An aspartate in a loop, with leucine, isoleucine and phenylalanine side chains nearby, marked the site on the target, a bacterial polymerase nucleotidyl transferase domain-containing protein. All structures and effects on binding described here came from a prediction model, not from laboratory tests.

Target sequence: MSLPTFDTHGNLPAGIHLATWQEVKEILAFNPRRQELLSGLKLACESLKQVGCPRIYIGGSFATNKEFPGDFDVCWADETVDLEKLAEIDPVLLDFKNQRAAQKAKYGGELFLASDIADLHFFEDYLAFFQKDKVRGNAKGIIAIDL

Starting 94-residue minibinder: MRKMKRFEADGYLANIAQNAGGEVLSVILDPEEAEEARSVTSSLKVSKTEELDAEEMLEEIKREFPSDPEEAFERVKRFAEEHGKRVKVEELEL

Here is the predicted structure of the unmutated complex.
């Protein structure tokens, strides 16, 4: 088992934890809502794999022990991806309007480019941004899946 | 290549940029946060500097970011309304 236990705040310990889809299913898909979220994420990852995305990172409340997360929050390794090809095969994954409403409708969650700038205060990318607990200000763990 | 517009007035900063994926982001930083942000960005190239009033600032933002995302534009609009008599604007390459 490659995923550590949740800490006292319900987060994974700090760091990027490599896991398989089966391990994510076993550890995070423990109720029907979470199973639905995982199914939508796997469907989005079919498009990402088709355009050469090698890895995704799962963060947000889905990557915690919260019983009913509202959606998933994922960033994908974009540096080797042909964005023009992605726009042709699945433009929803590059549609950020209205708080990613089209992504939520099609896939049930929000997907971000991992190396893209996430904030204009410290100029962190989304990979770094996902590793922060916004409530407590400390680091938290995220999950990586190789595609 | 991405570019950021940084507007400074009264010690505050208003940053707005389009990221590589095409999303428009913005933030308003108070003077303490602005000092931290200047330190973090000290190595970035400043390609343009000018002074604008509030109306010129809003026109420049509309020209540079013609997709008017509600959240990003509203933050910068409030900044212009509160601080925009004389705004120093810089263009930074990210």
């Amino acid at each position: 088992m490659s995923l550590p236990t949740f800490d006292t705040h319900g987060n994974l310990p700090a760091g990027i934890h490599l896991a398989t889809w089966q391990e994510v299913k076993e550890i995070l898909a423990f109720n029907p809502r979470r199973q639905e979220l995982l199914s939508g994420l796997k469907l989005a990852c079919e498009s990402l794999k088709q355009v050469g995305c090698p890895r995704i990172y799962i963060g947000g409340s889905f990557a915690t022990n919260k019983e009913f997360p509202g959606d998933f929050d994922v960033c994908w390794a974009d540096e080797t991806v042909d964005l023009e090809k992605l726009a042709e095969i699945d433009p929803v994954l590059l549609d950020f309007k209205n708080q990613r409403a089209a992504q939520k409708a099609k896939y049930g969650g929000e997907l971000f480019l991992a190396s893209d700038i996430a904030d204009l205060h410290f100029f962190e990318d989304y990979l770094a941004f996902f590793q922060k607990d916004k409530v407590r200000g400390n680091a938290k763990g995220i999950i990586a899946i190789d595609l | 290549m991405r570019k950021m517009k940084r507007f400074e007035a009264d010690g505050y900063l208003a940053n707005i940029a389009q990221n590589a994926g095409g999303e428009v982001l913005s933030v308003i930083l108070d003077p303490e946060e602005a000092e931290e942000a200047r330190s973090v960005t000290s190595s970035l190239k400043v390609s343009k500097t000018e002074e604008l009033d509030a109306e010129e600032m809003l026109e420049e933002i509309k020209r540079e970011f013609p997709s008017d995302p509600e959240e990003a534009f509203e933050r910068v609009k409030r900044f212009a309304e509160e601080h925009g008599k004389r705004v120093k604007v810089e263009e930074l390459e990210l």

The starting binder laid its strands against target Ile117 and Leu120, with a loop hydrogen-bonded to target Asp116 and a helix beside target His121 and Phe123. Each mutant carried two binder edits and was compared with the parent, the best design up to that point.

## Mutant 1

The model indicated that glycine 22 to threonine and glutamate 71 to lysine greatly weakened the interface. Gly22, in strand 3, had grazed target Phe96, while Glu71, in helix 3, had hydrogen-bonded to target Gln99. The mutant could not be placed reliably. A branched side chain may have strained the adjoining binder loop, but the charge reversal could also have contributed.

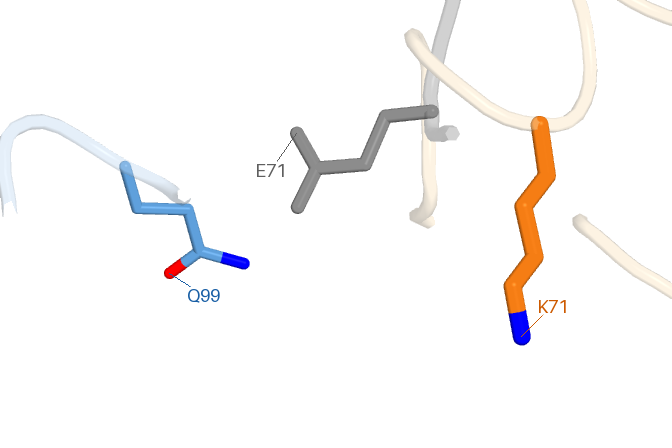
Glutamate 71 to lysine near target Gln99, with the mutant laid onto the parent's pose, the old side chain gray, the new one orange and the target blue. Here and below, any dashes link polar atoms that lie close in one sampled model; only those that persist from model to model count as bonds in the text.

## Mutant 2

Under leucine 29 to histidine and glutamate 33 to glutamine, predicted affinity went down. Both original residues, in strand 3 and helix 1 respectively, had packed against target His121. His29 hydrogen-bonded to it instead, and Gln33 made no lasting contact. Binder Asn15 also lost hold of target Leu120, so the new bond apparently did not repay the losses.

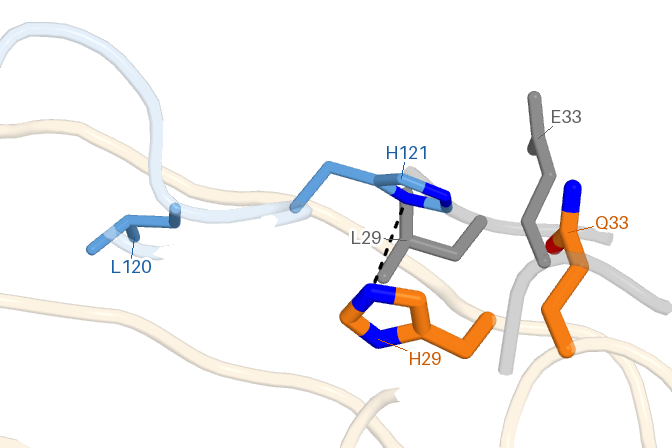
Leucine 29 to histidine and glutamate 33 to glutamine, with target Leu120 and His121.

## Mutant 3

Modelled binding after asparagine 19 to phenylalanine and valine 40 to threonine was far worse than the parent's. Asn19, in strand 2, had hydrogen-bonded to target Asp116 and the Ile117 backbone, which a phenyl ring cannot do. Val40, in helix 1, had brushed target Phe122 and Phe123, poor partners for a hydroxyl. No dependable pose emerged to separate these explanations.

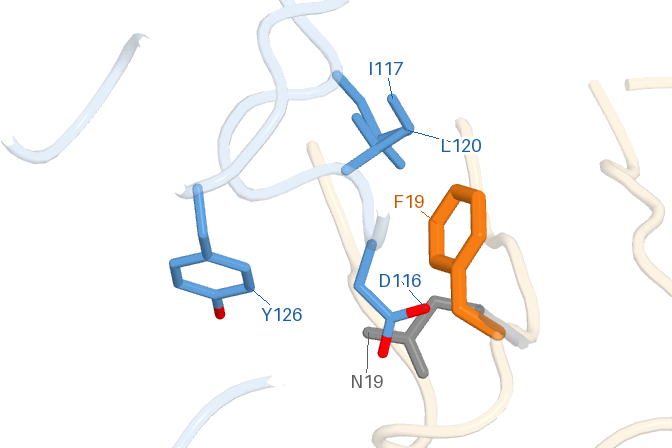
Asparagine 19 to phenylalanine, with target Asp116, Ile117, Leu120 and Tyr126.

## Mutant 4

Glycine 21 to serine with leucine 29 to alanine gave a better predicted binder, which became the parent. Ser21 kept the loop's backbone hydrogen bond to target Asp116, added another bond to it, and packed against target Phe96 and Leu113. A small hydroxyl-bearing side chain suits such a carboxylate, and these gains plausibly outweighed hydrogen bonds lost at binder Asn15, Asn19 and Glu23. Ala29 let go of target His121, which binder Val27 now touched.

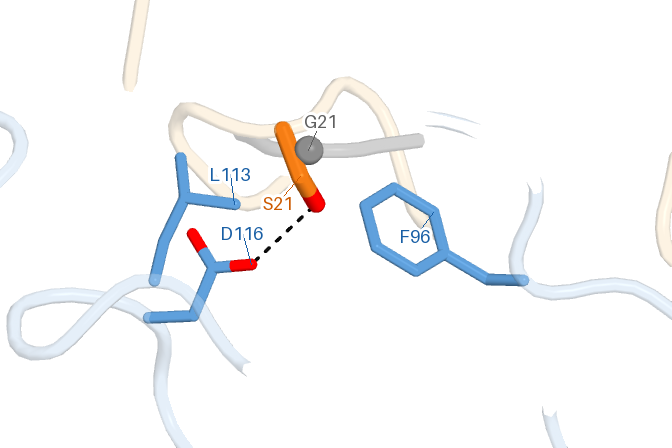
Glycine 21 to serine, with target Phe96, Leu113 and Asp116.

## Mutant 5

Under asparagine 15 to histidine and leucine 94 to lysine, computed binding improved, and both edits were carried forward. In strand 2, His15 only skimmed target Leu120, where Asn15 had packed. The terminal Lys94 gave up leucine's contact with target Phe123, while binder Met1 gained one. These contacts did not readily explain the improvement.

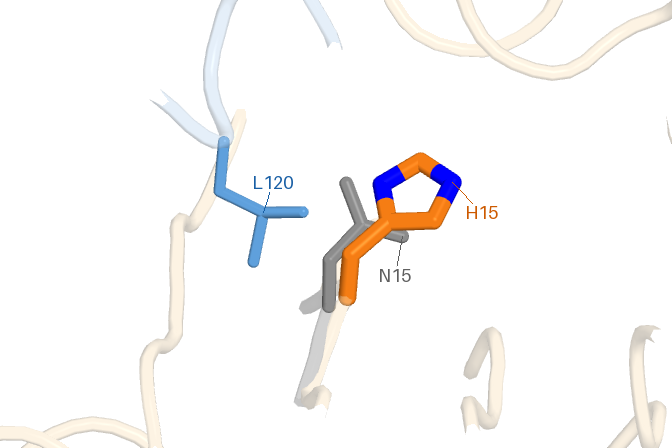
Asparagine 15 to histidine, with target Leu120.

## Mutant 6

According to the model, glutamate 23 to isoleucine and threonine 41 to glutamine sharply weakened the interface. Glu23, in strand 3, had packed on target Phe96, albeit near the like charge of target Asp116. Thr41, in helix 1, had rested on target Phe123. Neither replacement held a contact, and the binder shifted, parting Ser21 from target Leu113. Removing the repulsion seemingly could not offset the lost packing.

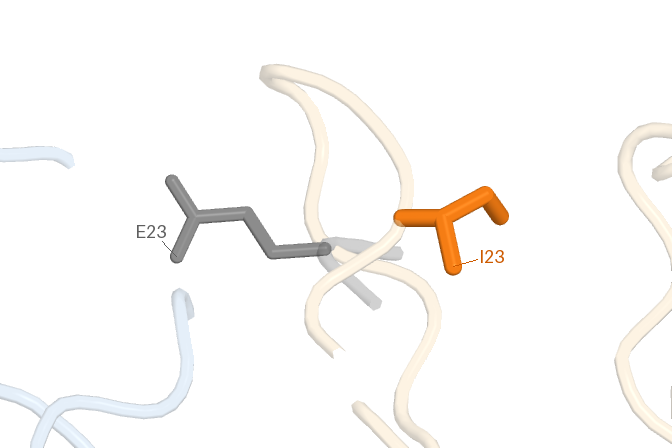
Glutamate 23 to isoleucine, with the parent laid onto the new pose and no target residue close enough to draw.

## Mutant 7

Under methionine 4 to glutamate and valine 40 to alanine, predicted affinity fell steeply, and no convincing pose remained. Met4, in strand 1, had packed against target Phe123, and Val40 against both Phe122 and Phe123. Introducing a charge and trimming a side chain probably stripped these rings of their nonpolar cover.

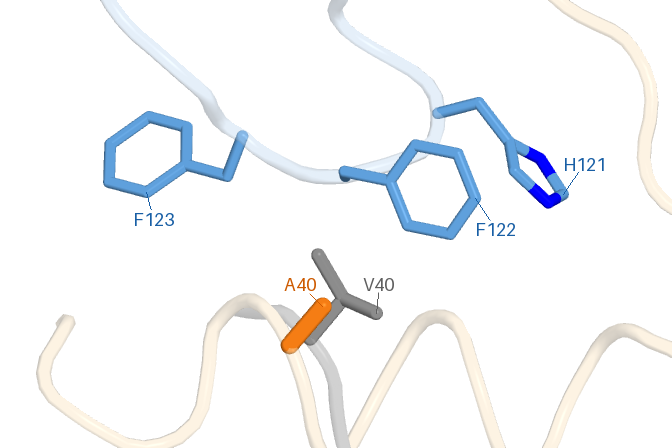
Valine 40 to alanine near target His121, Phe122 and Phe123, with the mutant laid onto the parent's pose.

## Mutant 8

Predicted binding after serine 21 to asparagine and valine 27 to alanine was much poorer than the parent's. Asn21 reached more target residues than serine had, including Arg100, Phe112 and Tyr126, and Ala27, in strand 3, still touched target Leu120 and His121. However, the binder moved, and its Met1 and Glu23 lost their packing. The larger amide may have won its contacts by displacing the rest of the interface.

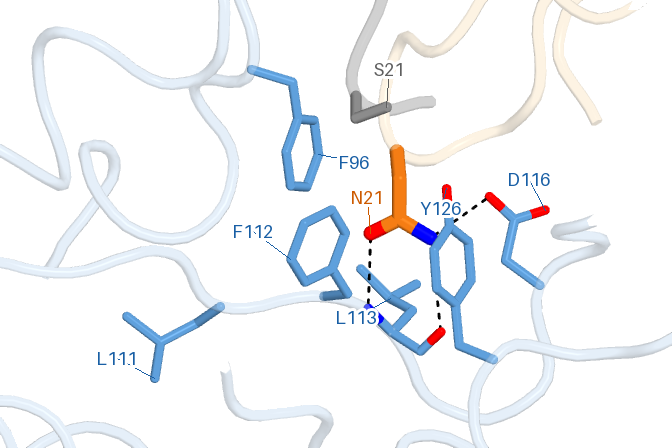
Serine 21 to asparagine near target Phe96, Leu111, Phe112, Leu113, Asp116 and Tyr126, with the parent laid onto the new pose.

## Mutant 9

Glutamate 23 to aspartate with threonine 41 to isoleucine made a far worse binder in the model. The shorter Asp23 formed a salt bridge with target Arg100, but left Phe96 and remained near the negative Asp116. Ile41 left target Phe123 and merely grazed Leu120 as the pose shifted. The salt bridge appeared a poor exchange for two aromatic contacts.

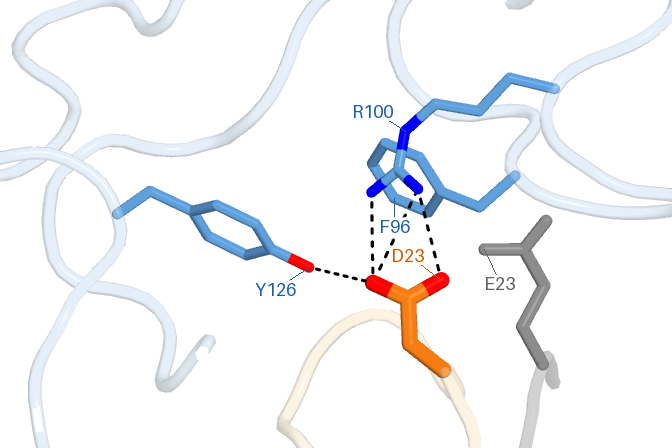
Glutamate 23 to aspartate near target Phe96, Arg100 and Tyr126, with the parent laid onto the new pose.

## Mutant 10

Under asparagine 19 to lysine and leucine 25 to asparagine, modelled binding was severely impaired, with no trustworthy pose. Asn19 had bonded to the target Ile117 backbone, and Leu25, in strand 3, had covered target Ile117 and Leu120. Lysine might have paired with target Asp116, but losing the fitted amide and making Leu25 polar probably cost more.

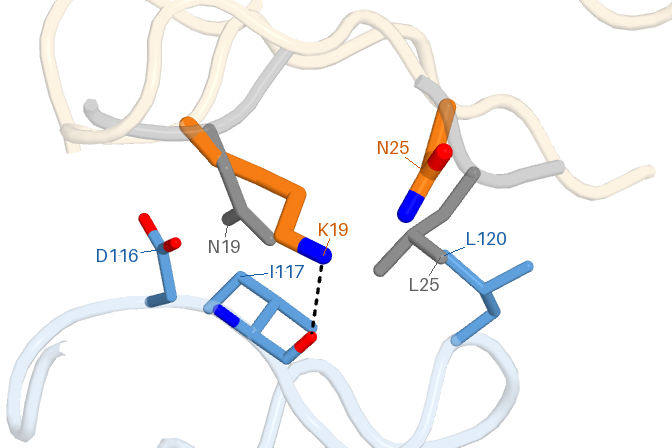
Asparagine 19 to lysine and leucine 25 to asparagine, with target Asp116, Ile117 and Leu120.

## Mutant 11

The model indicated that alanine 17 to leucine and glutamate 23 to glutamine strengthened the interface, and this mutant became the parent. In strand 2, Ala17 had reached only target Leu120, whereas Leu17 also met Ile117 and Phe123. Gln23 retained glutamate's length and its packing on target Phe96, without the repulsion from Asp116. Fuller hydrophobic packing and charge relief may both have helped.

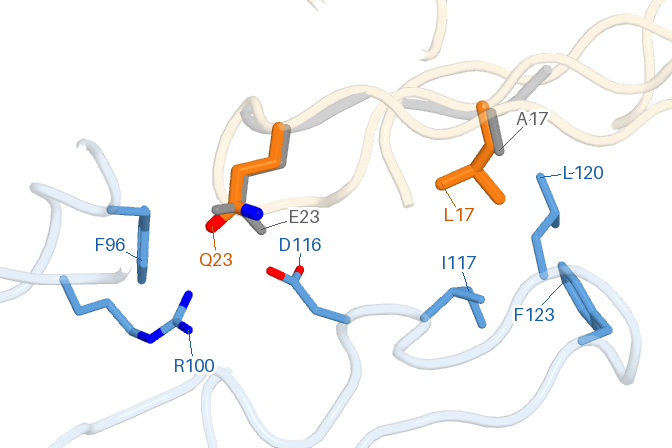
Alanine 17 to leucine and glutamate 23 to glutamine, with target Phe96, Arg100, Asp116, Ile117, Leu120 and Phe123.

## Mutant 12

Under valine 27 to serine and lysine 94 to leucine, computed affinity went down. Ser27 kept valine's contact with target Leu120 but lost His121. Residue 94 traded a glancing contact with target Glu79 for one with Phe123. Binder Met1 and Val40 also came away from target Phe123 and Phe122 respectively, suggesting a looser hydrophobic fit.

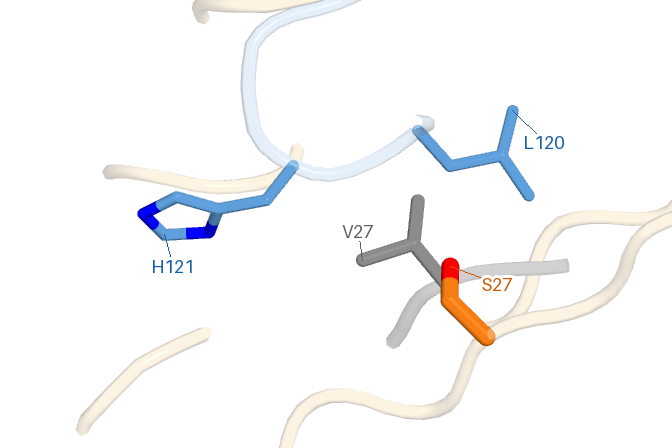
Valine 27 to serine, with target Leu120 and His121.

## Mutant 13

Expected binding after alanine 20 to tyrosine and leucine 44 to isoleucine was worse than the parent's. Both positions lay in loops. Tyr20 kept the backbone bond to target Asp116 and added packing on Leu113, while Ile44, like leucine, touched target Phe123. Binder Ser21 lost target Leu113, however, and Gln23 lost target Phe96, so the ring may have crowded out its neighbours.

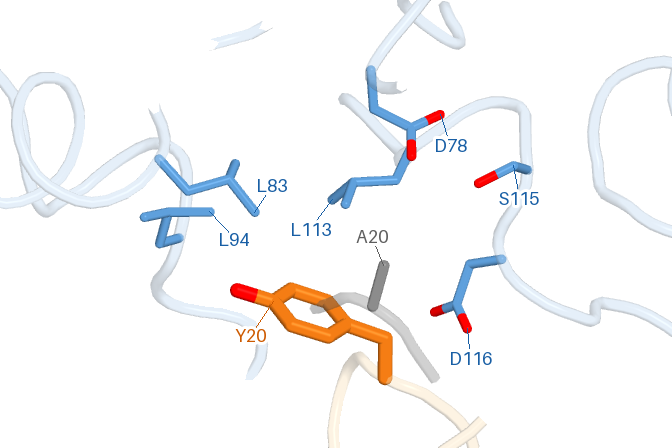
Alanine 20 to tyrosine, with target Asp78, Leu83, Leu94, Leu113, Ser115 and Asp116.

## Mutant 14

Histidine 15 to leucine with threonine 41 to glutamine yielded a poorer predicted binder. Leu15 packed on target Leu120 and Phe123, where histidine had made only slight contact with Leu120. Gln41 again lost threonine's hold on target Phe123. That recurring loss suggested the longer polar side chain fitted badly, although neither edit was tested alone.

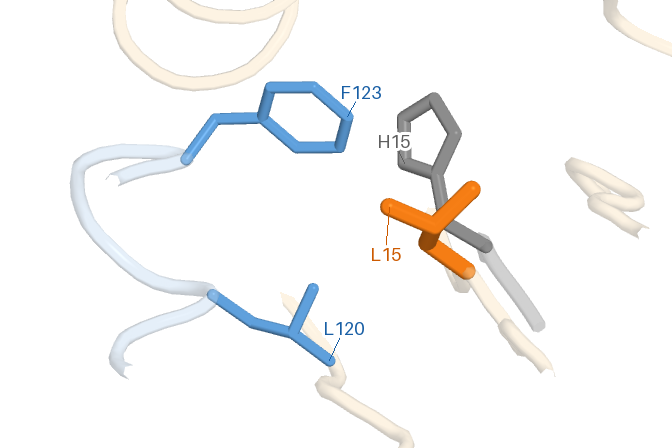
Histidine 15 to leucine, with target Leu120 and Phe123.

## Mutant 15

Under glutamine 23 to isoleucine and valine 27 to serine, predicted binding was heavily impaired. Ile23 still packed against target Phe96, but Ser27 lost target His121 and hardly reached Leu120. The drop exceeded that of mutant 12, which shared Ser27, hinting that isoleucine was a liability even with its contact intact.

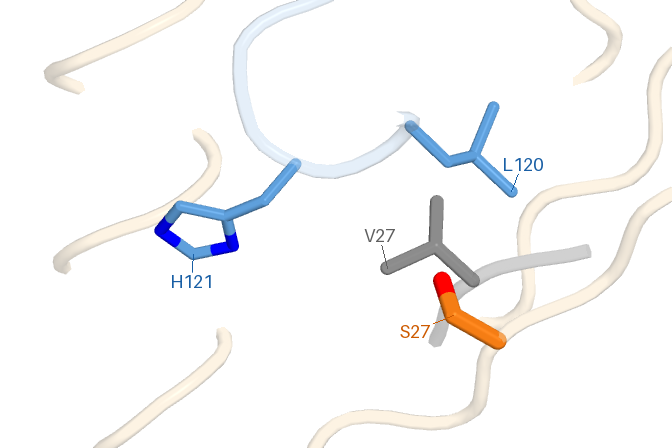
Valine 27 to serine, with target Leu120 and His121.

## Mutant 16

In the model, glutamine 23 to isoleucine and glutamate 90 to valine greatly weakened the interface. Position 90, in strand 5, had no stable target contact before or after. Ile23 lost target Phe96 and the binder shifted, gaining a salt bridge from Arg2 to target Asp116 but pulling Met1 and Leu17 off target Phe123. This pointed again to the branched, nonpolar residue at 23, though an indirect effect of Val90 remained possible.

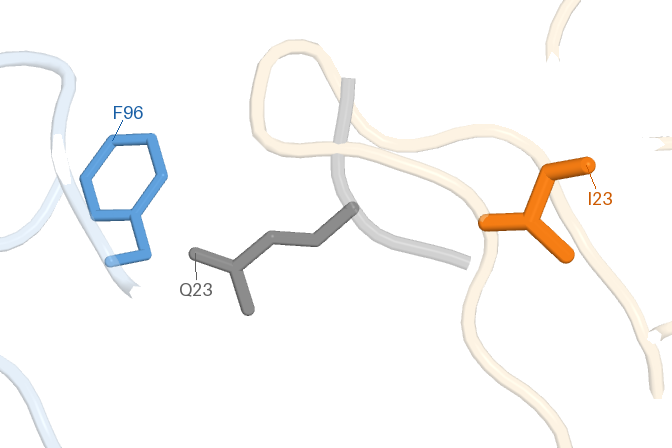
Glutamine 23 to isoleucine, with target Phe96.

## Mutant 17

Under asparagine 19 to glycine and serine 26 to tyrosine, modelled affinity declined. Lacking a side chain, Gly19 lost the hydrogen bond and packing with target Ile117 and scarcely met Asp116. Tyr26, in strand 3, only brushed target Leu120, as serine had, so its bulk seemed to offer little compensation.

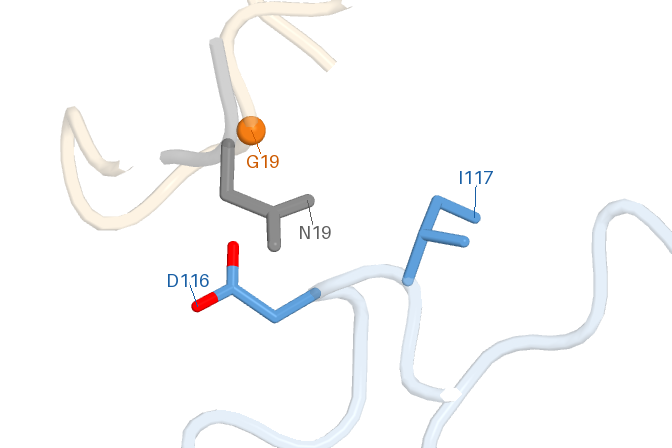
Asparagine 19 to glycine, with target Asp116 and Ile117.

## Mutant 18

Predicted binding after histidine 15 to isoleucine and glutamine 23 to tryptophan was far below the parent's, and the pose was uncertain. His15 had only grazed target Leu120, whereas Gln23 had packed on target Phe96. The large indole may not have fitted there, though the contribution of Ile15 was unresolved.

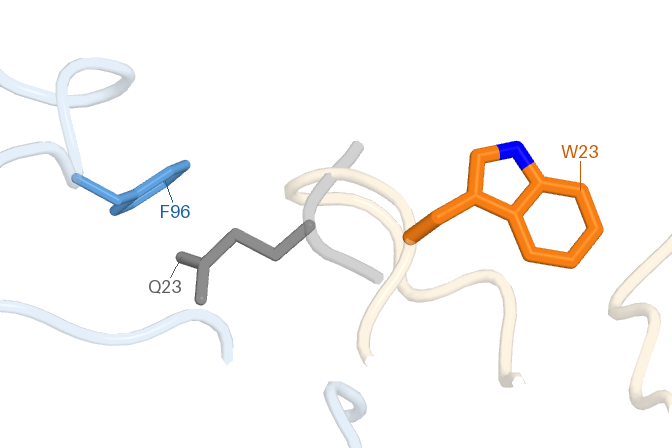
Glutamine 23 to tryptophan, with target Phe96.

## Final design

Mutant 11 was the best design overall, with a confidently modelled interface and far better predicted binding than the start. It carried His15, Leu17, Ser21, Gln23, Ala29 and Lys94.

Final sequence: MRKMKRFEADGYLAHILQNASGQVLSVIADPEEAEEARSVTSSLKVSKTEELDAEEMLEEIKREFPSDPEEAFERVKRFAEEHGKRVKVEELEK

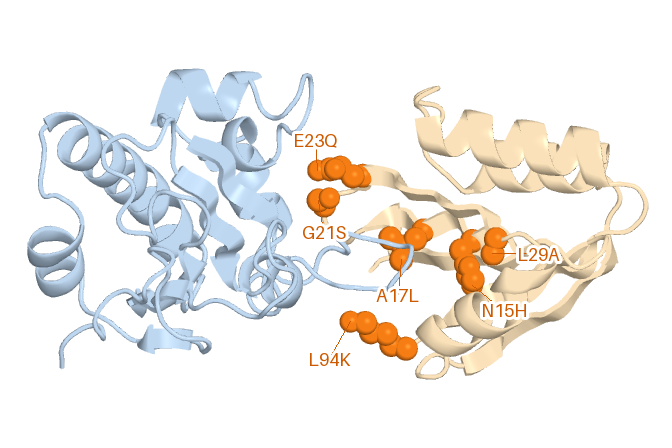
The final complex, with the target pale blue, the binder pale orange and side chains that differ from the start as orange spheres.

## What the predictions favored

Although paired edits left individual contributions uncertain, the predictions favored small polar contacts around target Asp116 and Ile117. These came from the backbone of binder Ala20, a serine at 21 and an asparagine at 19. Beside target Phe96, they favored a long, neutral glutamine at binder position 23.

Target Ile117, Leu120, His121, Phe122 and Phe123 were best served by nonpolar cover from binder Leu17, Leu25, Val27 and Val40, with Met1, Met4, Thr41 and Leu44 gathered around target Phe123.

The predictions argued against enlarging the binder loop at positions 20 to 22, replacing Asn19 or Thr41, and placing an acidic, branched or bulky residue at 23. Shrinking the hydrophobic contacts at 4, 25, 27 and 40, or making them polar, was also disfavored. Extra contacts or a new salt bridge brought no predicted benefit when the surrounding packing was lost.